# Side-chain edits in an antibody Fv directed at a DUF3291 protein

The target was a DUF3291 domain-containing protein from Bacillales: MFISVTRLHLSGKRKLPGFSLHTLRSTIQLKKAPGLKFSSFNKEGWTTFWTLTVWENKEMMRNYRNTGHHLEAMKASWKLADELEYIHWESGNIPIWDECKRKLHAEYGRG

The starting antibody Fv comprised these variable domains: VH: QITLKESGPTLVKPTQTLTLTCTFSGFSLKNLFVADSWIRQPPGKALEWLASIYSDNYPVYNPSLKSRLTVTKDTSKNQVVLTMTNMDPVDTATYYCARLDYGTIHYWGQGTLVTVSS VL: DIQMTQSPSSLSTSVGDRVTITCRASQDISSLLAWYQQKPGKAPKLLIHDASNLESGVASRFSGSGSGTDFTFTISSLQPEDVATYFCQQTYTAPITFGQGTKLEIK

Predicted starting complex, target first:
Amino acid sequence: MFISVTRLHLSGKRKLPGFSLHTLRSTIQLKKAPGLKFSSFNKEGWTTFWTLTVWENKEMMRNYRNTGHHLEAMKASWKLADELEYIHWESGNIPIWDECKRKLHAEYGRG
Amino acid sequence: QITLKESGPTLVKPTQTLTLTCTFSGFSLKNLFVADSWIRQPPGKALEWLASIYSDNYPVYNPSLKSRLTVTKDTSKNQVVLTMTNMDPVDTATYYCARLDYGTIHYWGQGTLVTVSS
Amino acid sequence: DIQMTQSPSSLSTSVGDRVTITCRASQDISSLLAWYQQKPGKAPKLLIHDASNLESGVASRFSGSGSGTDFTFTISSLQPEDVATYFCQQTYTAPITFGQGTKLEIK
Repeated sequence: MFISVTRLHLSGKRKLPGFSLHTLRSTIQLKKAPGLKFSSFNKEGWTTFWTLTVWENKEMMRNYRNTGHHLEAMKASWKLADELEYIHWESGNIPIWDECKRKLHAEYGRG
Repeated sequence: QITLKESGPTLVKPTQTLTLTCTFSGFSLKNLFVADSWIRQPPGKALEWLASIYSDNYPVYNPSLKSRLTVTKDTSKNQVVLTMTNMDPVDTATYYCARLDYGTIHYWGQGTLVTVSS
Repeated sequence: DIQMTQSPSSLSTSVGDRVTITCRASQDISSLLAWYQQKPGKAPKLLIHDASNLESGVASRFSGSGSGTDFTFTISSLQPEDVATYFCQQTYTAPITFGQGTKLEIK
């Protein structure tokens, strides 16, 4: 299975309405995406958001990422967020949030 | 400033394989949403997207032509290469390389007319 | 695949006139639409991205509007140098698809 984890930090609470709209549209697209095995969201305070998606393979994750409402959300992220971090790996198991967060922080030198 | 230039044969016989090279300058391919692309335009007809290759060497093909197309990238030469097999007279068109940035084409090459005839 | 239907197919009008071209997508594409100008023998040139955003260096007489399935491109006051073919493009998903074009001429 192909694991994708993203951490996004909004530059301020005033960005929440725009972020929420993009997140809603991306989630609707995600529910219809071929190859999605699992998804989960995690919120830290008001401005930090984590996304976990698990895919049959890397190709299916890329097809979701680069199209539609998710593509639109990524265009908008430069106006909404001051941090956007991601990590990918392959695993036979769906990870728990503690593992996801540890792996991403280690990748960005916050081990 | 980004520039793109197509090169390759202008005359190809039916059944032959077309190889076109796009040489580019002045850009970084680190962004996962930026791709170098091939687009063609038959005389007097609409543009048709053929293929794109993203910064992580991930190719995407027009499904109607996928079996005939290969796109590769050589970052050391700043080149993107399109190969299209089994050319037919209906494939006569101007072929463009282009830079997609989040799906929108900001930069086009000058185009090269490829004529397929016996 | 997302079909882009553009109208009219051709248009002949006078310098100074307002020009309106429409583009319809076969499904909701949000605002993920671009407009291009193509002069004979030349590559297309991007005028408008994301339905309504004017590309840098493009004259202010060009504008775009719409979202969802219905999009409009406008030249507020036609100039002689605007004689060209105009195309819309959806940027929503692969395969990337284009409108058939509108040939604009001056009477």

All structures and binding effects described here were computed, and none was measured. Residues are numbered sequentially along each chain rather than by an antibody scheme.

The site was largely helical, running from target R62 to W78 through a short loop at T67 and G68, with Y86 contributed by a strand. Heavy-chain F33 lay against target R65, N66, L71 and M74, and heavy-chain Y102 against target L71, M74 and K75. Heavy-chain L32 met target R65 and Y86, while heavy-chain Y58 met target E59 and R62. Salt bridges joined heavy-chain D56 to target R62 and light-chain D50 to target K75. Light-chain S30, L32, Y92 and T93 together covered the target's loop and E72.

Each step edited the best design so far, termed the reference, and was compared with it.

## 1. Heavy-chain Y102->M

With heavy-chain Y102->M, the complex was predicted to form far less readily. This CDR-H3 tyrosine had rested on target L71, M74 and K75, with a backbone hydrogen bond to K75. The variant could not be placed reliably, but flexible methionine plausibly made a poor substitute for a broad ring on this largely nonpolar surface. The edit was dropped.

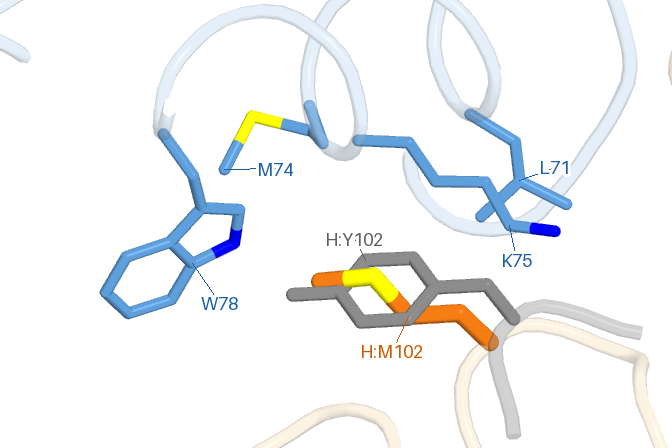
Heavy-chain Y102->M beside target L71, M74, K75 and W78, with the old side chain gray, the new one orange and target residues blue. Each close-up shows one of several predicted models, with close polar atoms joined by dashes; the description keeps to bonds found in a majority of the models.

## 2. Light-chain S31->K

Light-chain S31->K roughly matched the reference in predicted binding. Both serine and lysine at this CDR-L1 position only grazed target E72, so the added positive charge apparently found no steady partner. Serine was retained.

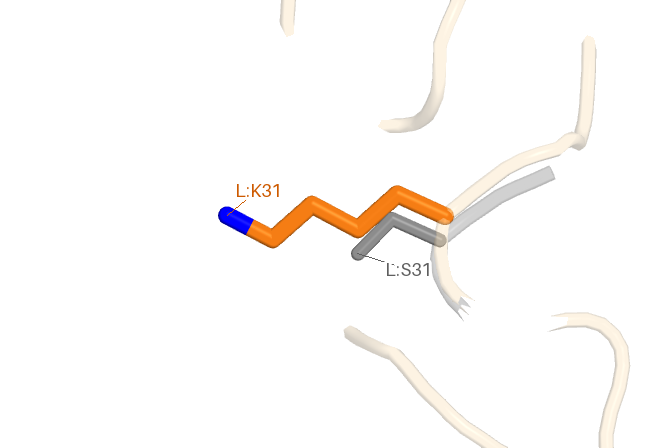
Light-chain S31->K, with no target residue near enough to be drawn.

## 3. Heavy-chain F33->R and Y58->H, light-chain Y92->F

The computed effect of heavy-chain F33->R and Y58->H with light-chain Y92->F was strongly negative. The original rings had engaged the target around L71 and M74, at E59 and R62, and at G68, respectively. No dependable model of the new complex emerged. Placing a charge against the nonpolar patch may have been costly, but the edits could not be judged separately, and the set was discarded.

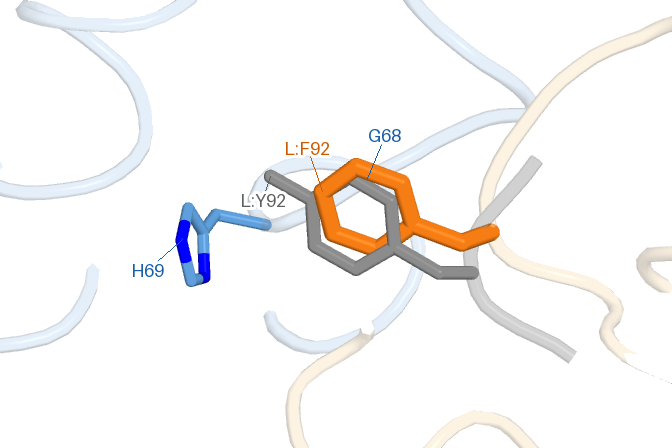
Light-chain Y92->F beside target G68 and H69.

## 4. Heavy-chain Y58->N

Relative to the reference, heavy-chain Y58->N sharply lowered predicted affinity. The CDR-H2 tyrosine had lain against target E59 and R62, whereas the variant had no well-defined binding mode. Asparagine probably offered too little surface to cover those long side chains, and it was not kept.

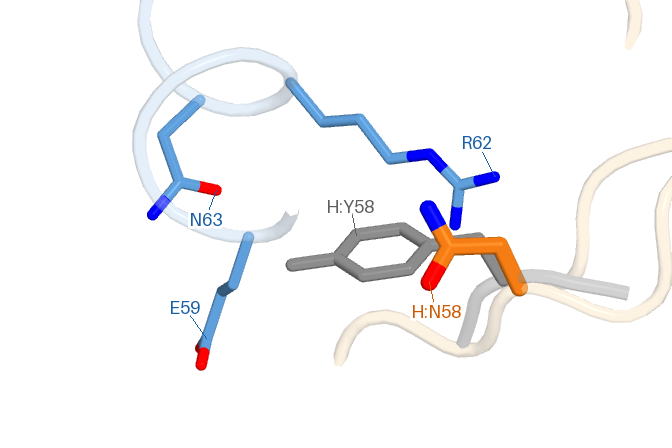
Heavy-chain Y58->N, superimposed on the earlier pose, beside target E59, R62 and N63.

## 5. Heavy-chain Y102->T

There was reason to expect that heavy-chain Y102->T made binding much weaker. The variant's contacts could not be established, but short, branched threonine seemed unlikely to span target L71, M74 and K75 as tyrosine had. The starting design remained the reference.

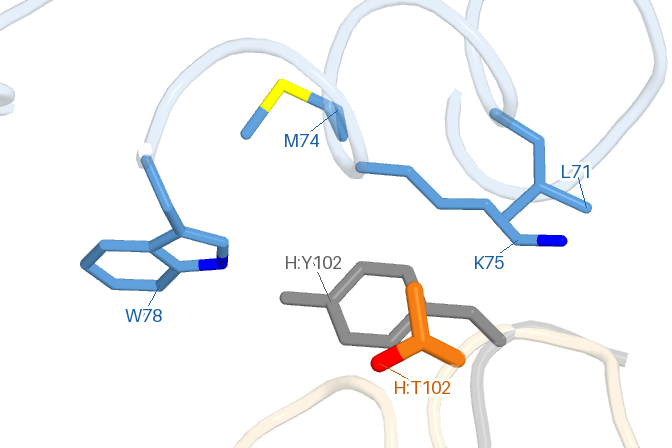
Heavy-chain Y102->T, superimposed on the earlier pose, beside target L71, M74, K75 and W78.

## 6. Heavy-chain D36->I and N57->D, light-chain T91->G

Heavy-chain D36->I and N57->D with light-chain T91->G produced much tighter modelled binding. Neither heavy-chain position touched the target steadily, before or after. Light-chain T91 had brushed target L71 and K75, and glycine brushed only L71.

The larger changes lay elsewhere. Heavy-chain Y54 came to rest on target N66, and heavy-chain D56 gained a backbone hydrogen bond to target R62 and a salt bridge with R65. Light-chain L32 lost contact with target G68 and K75. The edits may therefore have acted indirectly, by changing how the loops sat, although none could be credited alone. All three entered the new reference.

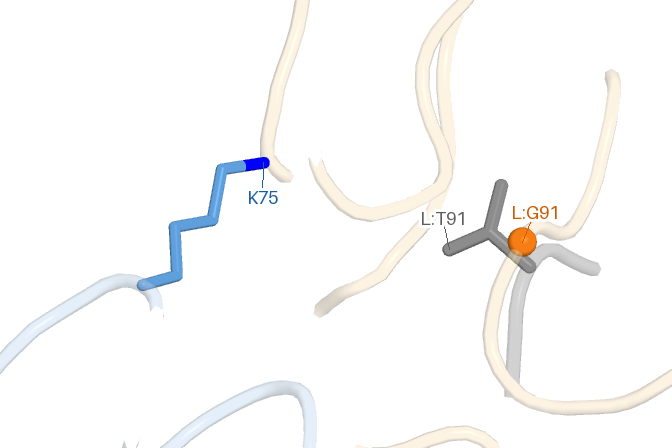
Light-chain T91->G beside target K75.

## 7. Heavy-chain N31->W and Y102->G, light-chain L32->Y

After heavy-chain N31->W and Y102->G with light-chain L32->Y, the complex was expected to form far less readily. In the reference, heavy-chain Y102 now covered target L71, M74, K75 and W78 and hydrogen-bonded to W78. Heavy-chain N31 skimmed target W78, and light-chain L32 touched target E72. The variant's placement was uncertain. Losing the tyrosine ring was a likely cause, though either new aromatic might also have crowded the interface. None was kept.

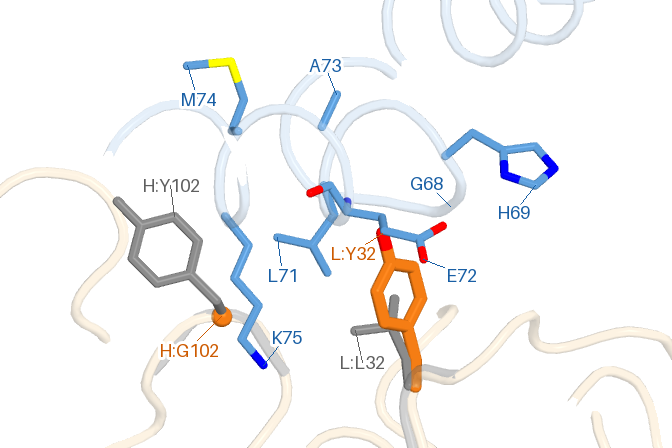
Light-chain L32->Y and heavy-chain Y102->G, superimposed on the earlier pose, beside target G68, H69 and L71 to K75.

## 8. Heavy-chain Y102->M

Heavy-chain Y102->M, applied to the current reference, greatly underperformed it in predicted binding. Tyrosine's packing and its hydrogen bond to target W78 gave way to an unresolved interface. The gains of step 6 evidently had not made the ring dispensable, and tyrosine stayed.

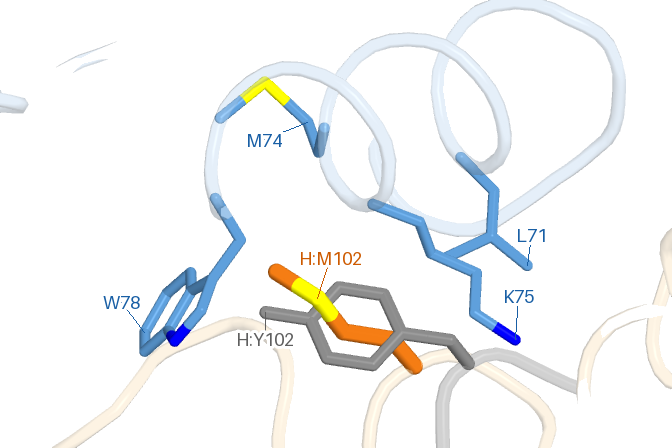
Heavy-chain Y102->M beside target L71, M74, K75 and W78.

## 9. Heavy-chain F33->Y and Y102->F, light-chain L32->F

The predicted effect of heavy-chain F33->Y and Y102->F with light-chain L32->F was strongly negative. Heavy-chain Y33 gained a hydrogen bond to target H70 but left N66. Heavy-chain F102 preserved the ring's packing but lacked the hydroxyl to bond with target W78. Light-chain F32 extended from target E72 onto L71 and K75.

Elsewhere, heavy-chain N31 and Y58 gained contacts, while heavy-chain D56 lost its backbone hydrogen bond to target R62, heavy-chain Y58 left target N66, and light-chain D50 stopped packing against target K75. The new contacts apparently did not repay the lost ones, and the set was rejected.

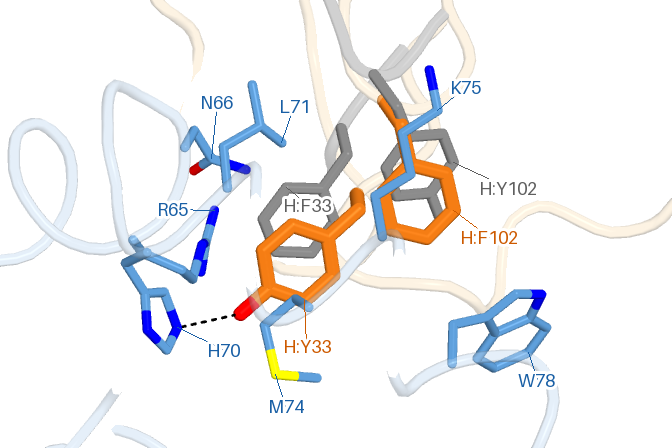
Heavy-chain F33->Y and Y102->F beside target R65, N66, H70, L71, M74, K75 and W78.

## 10. Heavy-chain T104->D

Heavy-chain T104->D kept computed affinity at about the reference level. This CDR-H3 threonine had scarcely reached target K75, whereas aspartate formed a salt bridge with it. The cost of desolvating the charges may have offset their attraction, particularly as that lysine already had a partner in light-chain D50. The edit was not carried forward.

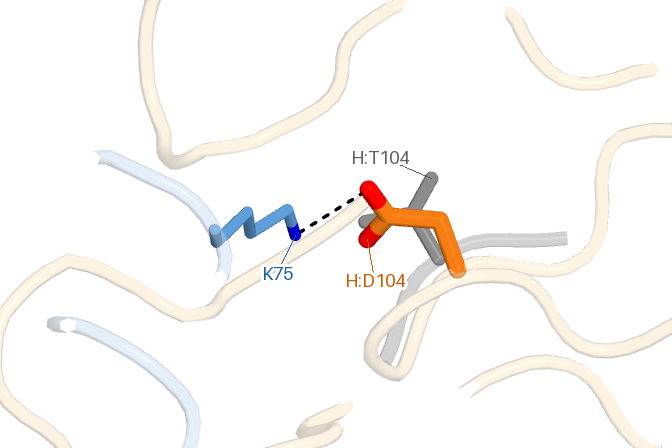
Heavy-chain T104->D beside target K75.

## 11. Heavy-chain Y58->Q

Heavy-chain Y58->Q was expected to make binding weaker. Tyrosine had lain against target R62 and N66, while glutamine met target K58 and R62 and made a backbone hydrogen bond to R62. Together with step 4, this suggested that a flat ring suited the surface better than a polar amide. Tyrosine was retained.

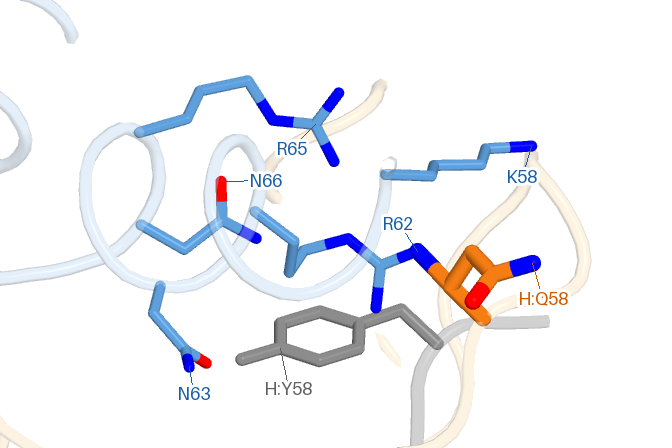
Heavy-chain Y58->Q beside target K58, R62, N63, R65 and N66.

## 12. Heavy-chain Y102->F and T104->E, light-chain L32->F

Heavy-chain Y102->F and T104->E with light-chain L32->F produced much weaker predicted binding. Heavy-chain E104 formed a salt bridge with target K75, light-chain F32 spread onto target L71 and K75, and heavy-chain N31 settled against target W78. However, heavy-chain F102 lacked the hydrogen bond to target W78, heavy-chain F33 and Y58 both left target N66, and light-chain D50 lost its packing against target K75. The two phenylalanine edits, shared with step 9, were the likeliest causes, though neither was isolated. The reference stood.

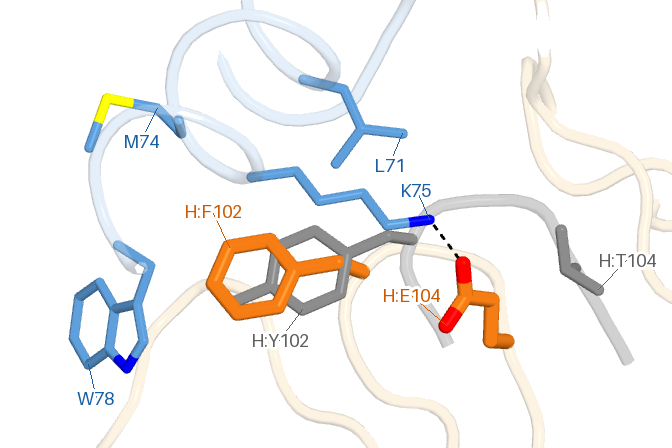
Heavy-chain Y102->F and T104->E beside target L71, M74, K75 and W78.

## 13. Heavy-chain N31->H and Y102->F, light-chain Y92->F

With heavy-chain N31->H and Y102->F and light-chain Y92->F, the complex was predicted to form less readily. Heavy-chain H31 leaned on target W78, which asparagine had only skimmed, while heavy-chain F102 again forfeited the hydrogen bond to that residue. Light-chain F92 exchanged a hydrogen bond to target H69 for packing. The set was dropped, and the recurring losses with heavy-chain F102 suggested that the missing hydroxyl mattered.

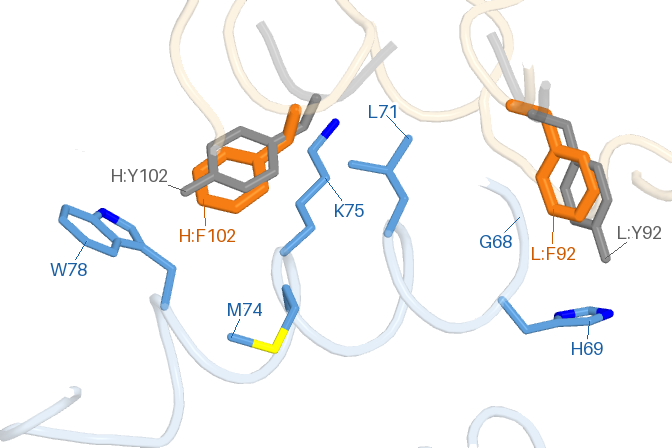
Heavy-chain Y102->F and light-chain Y92->F beside target G68, H69, L71, M74, K75 and W78.

## 14. Light-chain Y92->F

Light-chain Y92->F alone outperformed the reference in predicted binding and was adopted. This CDR-L3 residue kept its packing and backbone-to-backbone hydrogen bond with target G68, and now lay against target H69 instead of hydrogen-bonding to it. Nonpolar contact may have been worth more here than a bond that competed with water. By implication, the loss in step 13 arose from one or both heavy-chain edits.

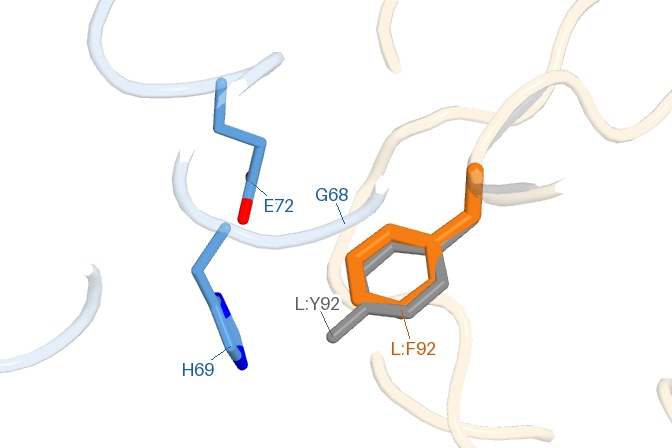
Light-chain Y92->F beside target G68, H69 and E72.

## 15. Heavy-chain F33->L, light-chain D50->Y and F92->S

The modelled effect of heavy-chain F33->L with light-chain D50->Y and F92->S was strongly negative. The edits removed, respectively, a ring lying on target R65, N66 and M74, the charge paired with target K75, and a ring covering target G68 and H69. No trustworthy complex was obtained, and the loss could not be apportioned. All three were discarded.

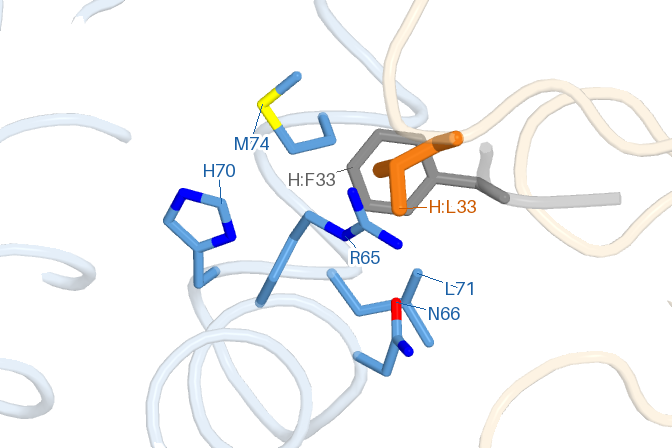
Heavy-chain F33->L beside target R65, N66, H70, L71 and M74.

## 16. Heavy-chain P59->K

Relative to the reference, heavy-chain P59->K raised predicted affinity and was kept. Neither residue at this CDR-H2 position touched the target steadily, so direct contacts did not explain the gain. Light-chain F92 acquired a backbone hydrogen bond to target T67, and light-chain T93 also hydrogen-bonded to it. Replacing the rigid proline may have let the Fv settle slightly differently.

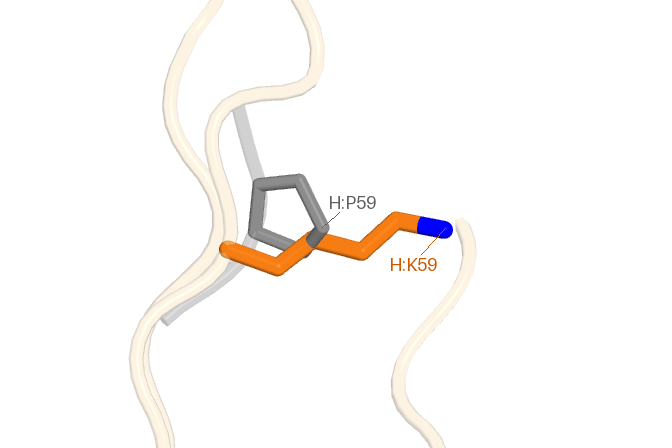
Heavy-chain P59->K, with no target residue near enough to be drawn.

## 17. Heavy-chain D56->L

There was reason to expect that heavy-chain D56->L made binding much weaker. Aspartate had rested on target R62 and formed salt bridges with both R62 and R65, whereas leucine kept only the backbone hydrogen bond to R62. The Fv shifted, and light-chain F92 and T93 lost their hydrogen bonds to target T67. The negative charge thus appeared to anchor the antibody's orientation, and the edit was rejected.

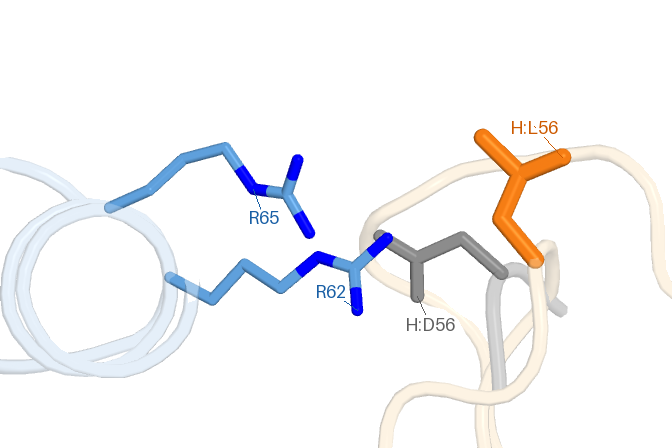
Heavy-chain D56->L beside target R62 and R65.

## The final design and the target's preferences

The best design came from step 16 and was predicted to bind far better than the start. It carried heavy-chain D36->I, N57->D and P59->K with light-chain T91->G and Y92->F.

Its sequence was: VH: QITLKESGPTLVKPTQTLTLTCTFSGFSLKNLFVAISWIRQPPGKALEWLASIYSDDYKVYNPSLKSRLTVTKDTSKNQVVLTMTNMDPVDTATYYCARLDYGTIHYWGQGTLVTVSS VL: DIQMTQSPSSLSTSVGDRVTITCRASQDISSLLAWYQQKPGKAPKLLIHDASNLESGVASRFSGSGSGTDFTFTISSLQPEDVATYFCQQGFTAPITFGQGTKLEIK

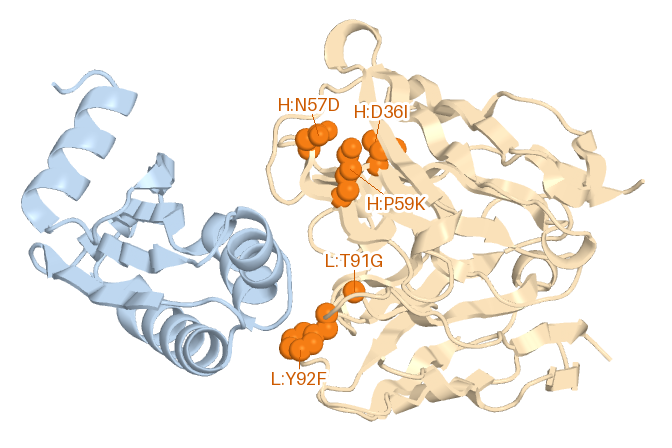
The final complex, with the target pale blue, the binder pale orange and side chains that differ from the start shown as orange spheres.

The predictions favored an acidic residue at heavy-chain position 56, facing target R62 and R65, and tyrosine at heavy-chain position 102, covering target L71, M74 and K75 and hydrogen-bonding to W78. They preferred tyrosine to amides at heavy-chain position 58, which finally lay on target R62, N63 and N66, and phenylalanine to tyrosine at light-chain position 92, against target G68 and H69. The ring of heavy-chain F33, the aliphatic side chain of light-chain L32 and the charge of light-chain D50 also seemed worth preserving, although these were changed only in combinations.

The predictions disfavored removing the heavy-chain tyrosine rings or the charge facing the target's arginines, and an extra salt bridge to target K75 brought no clear benefit. They rewarded keeping those anchors while adjusting nearby residues that had little or no contact with the target.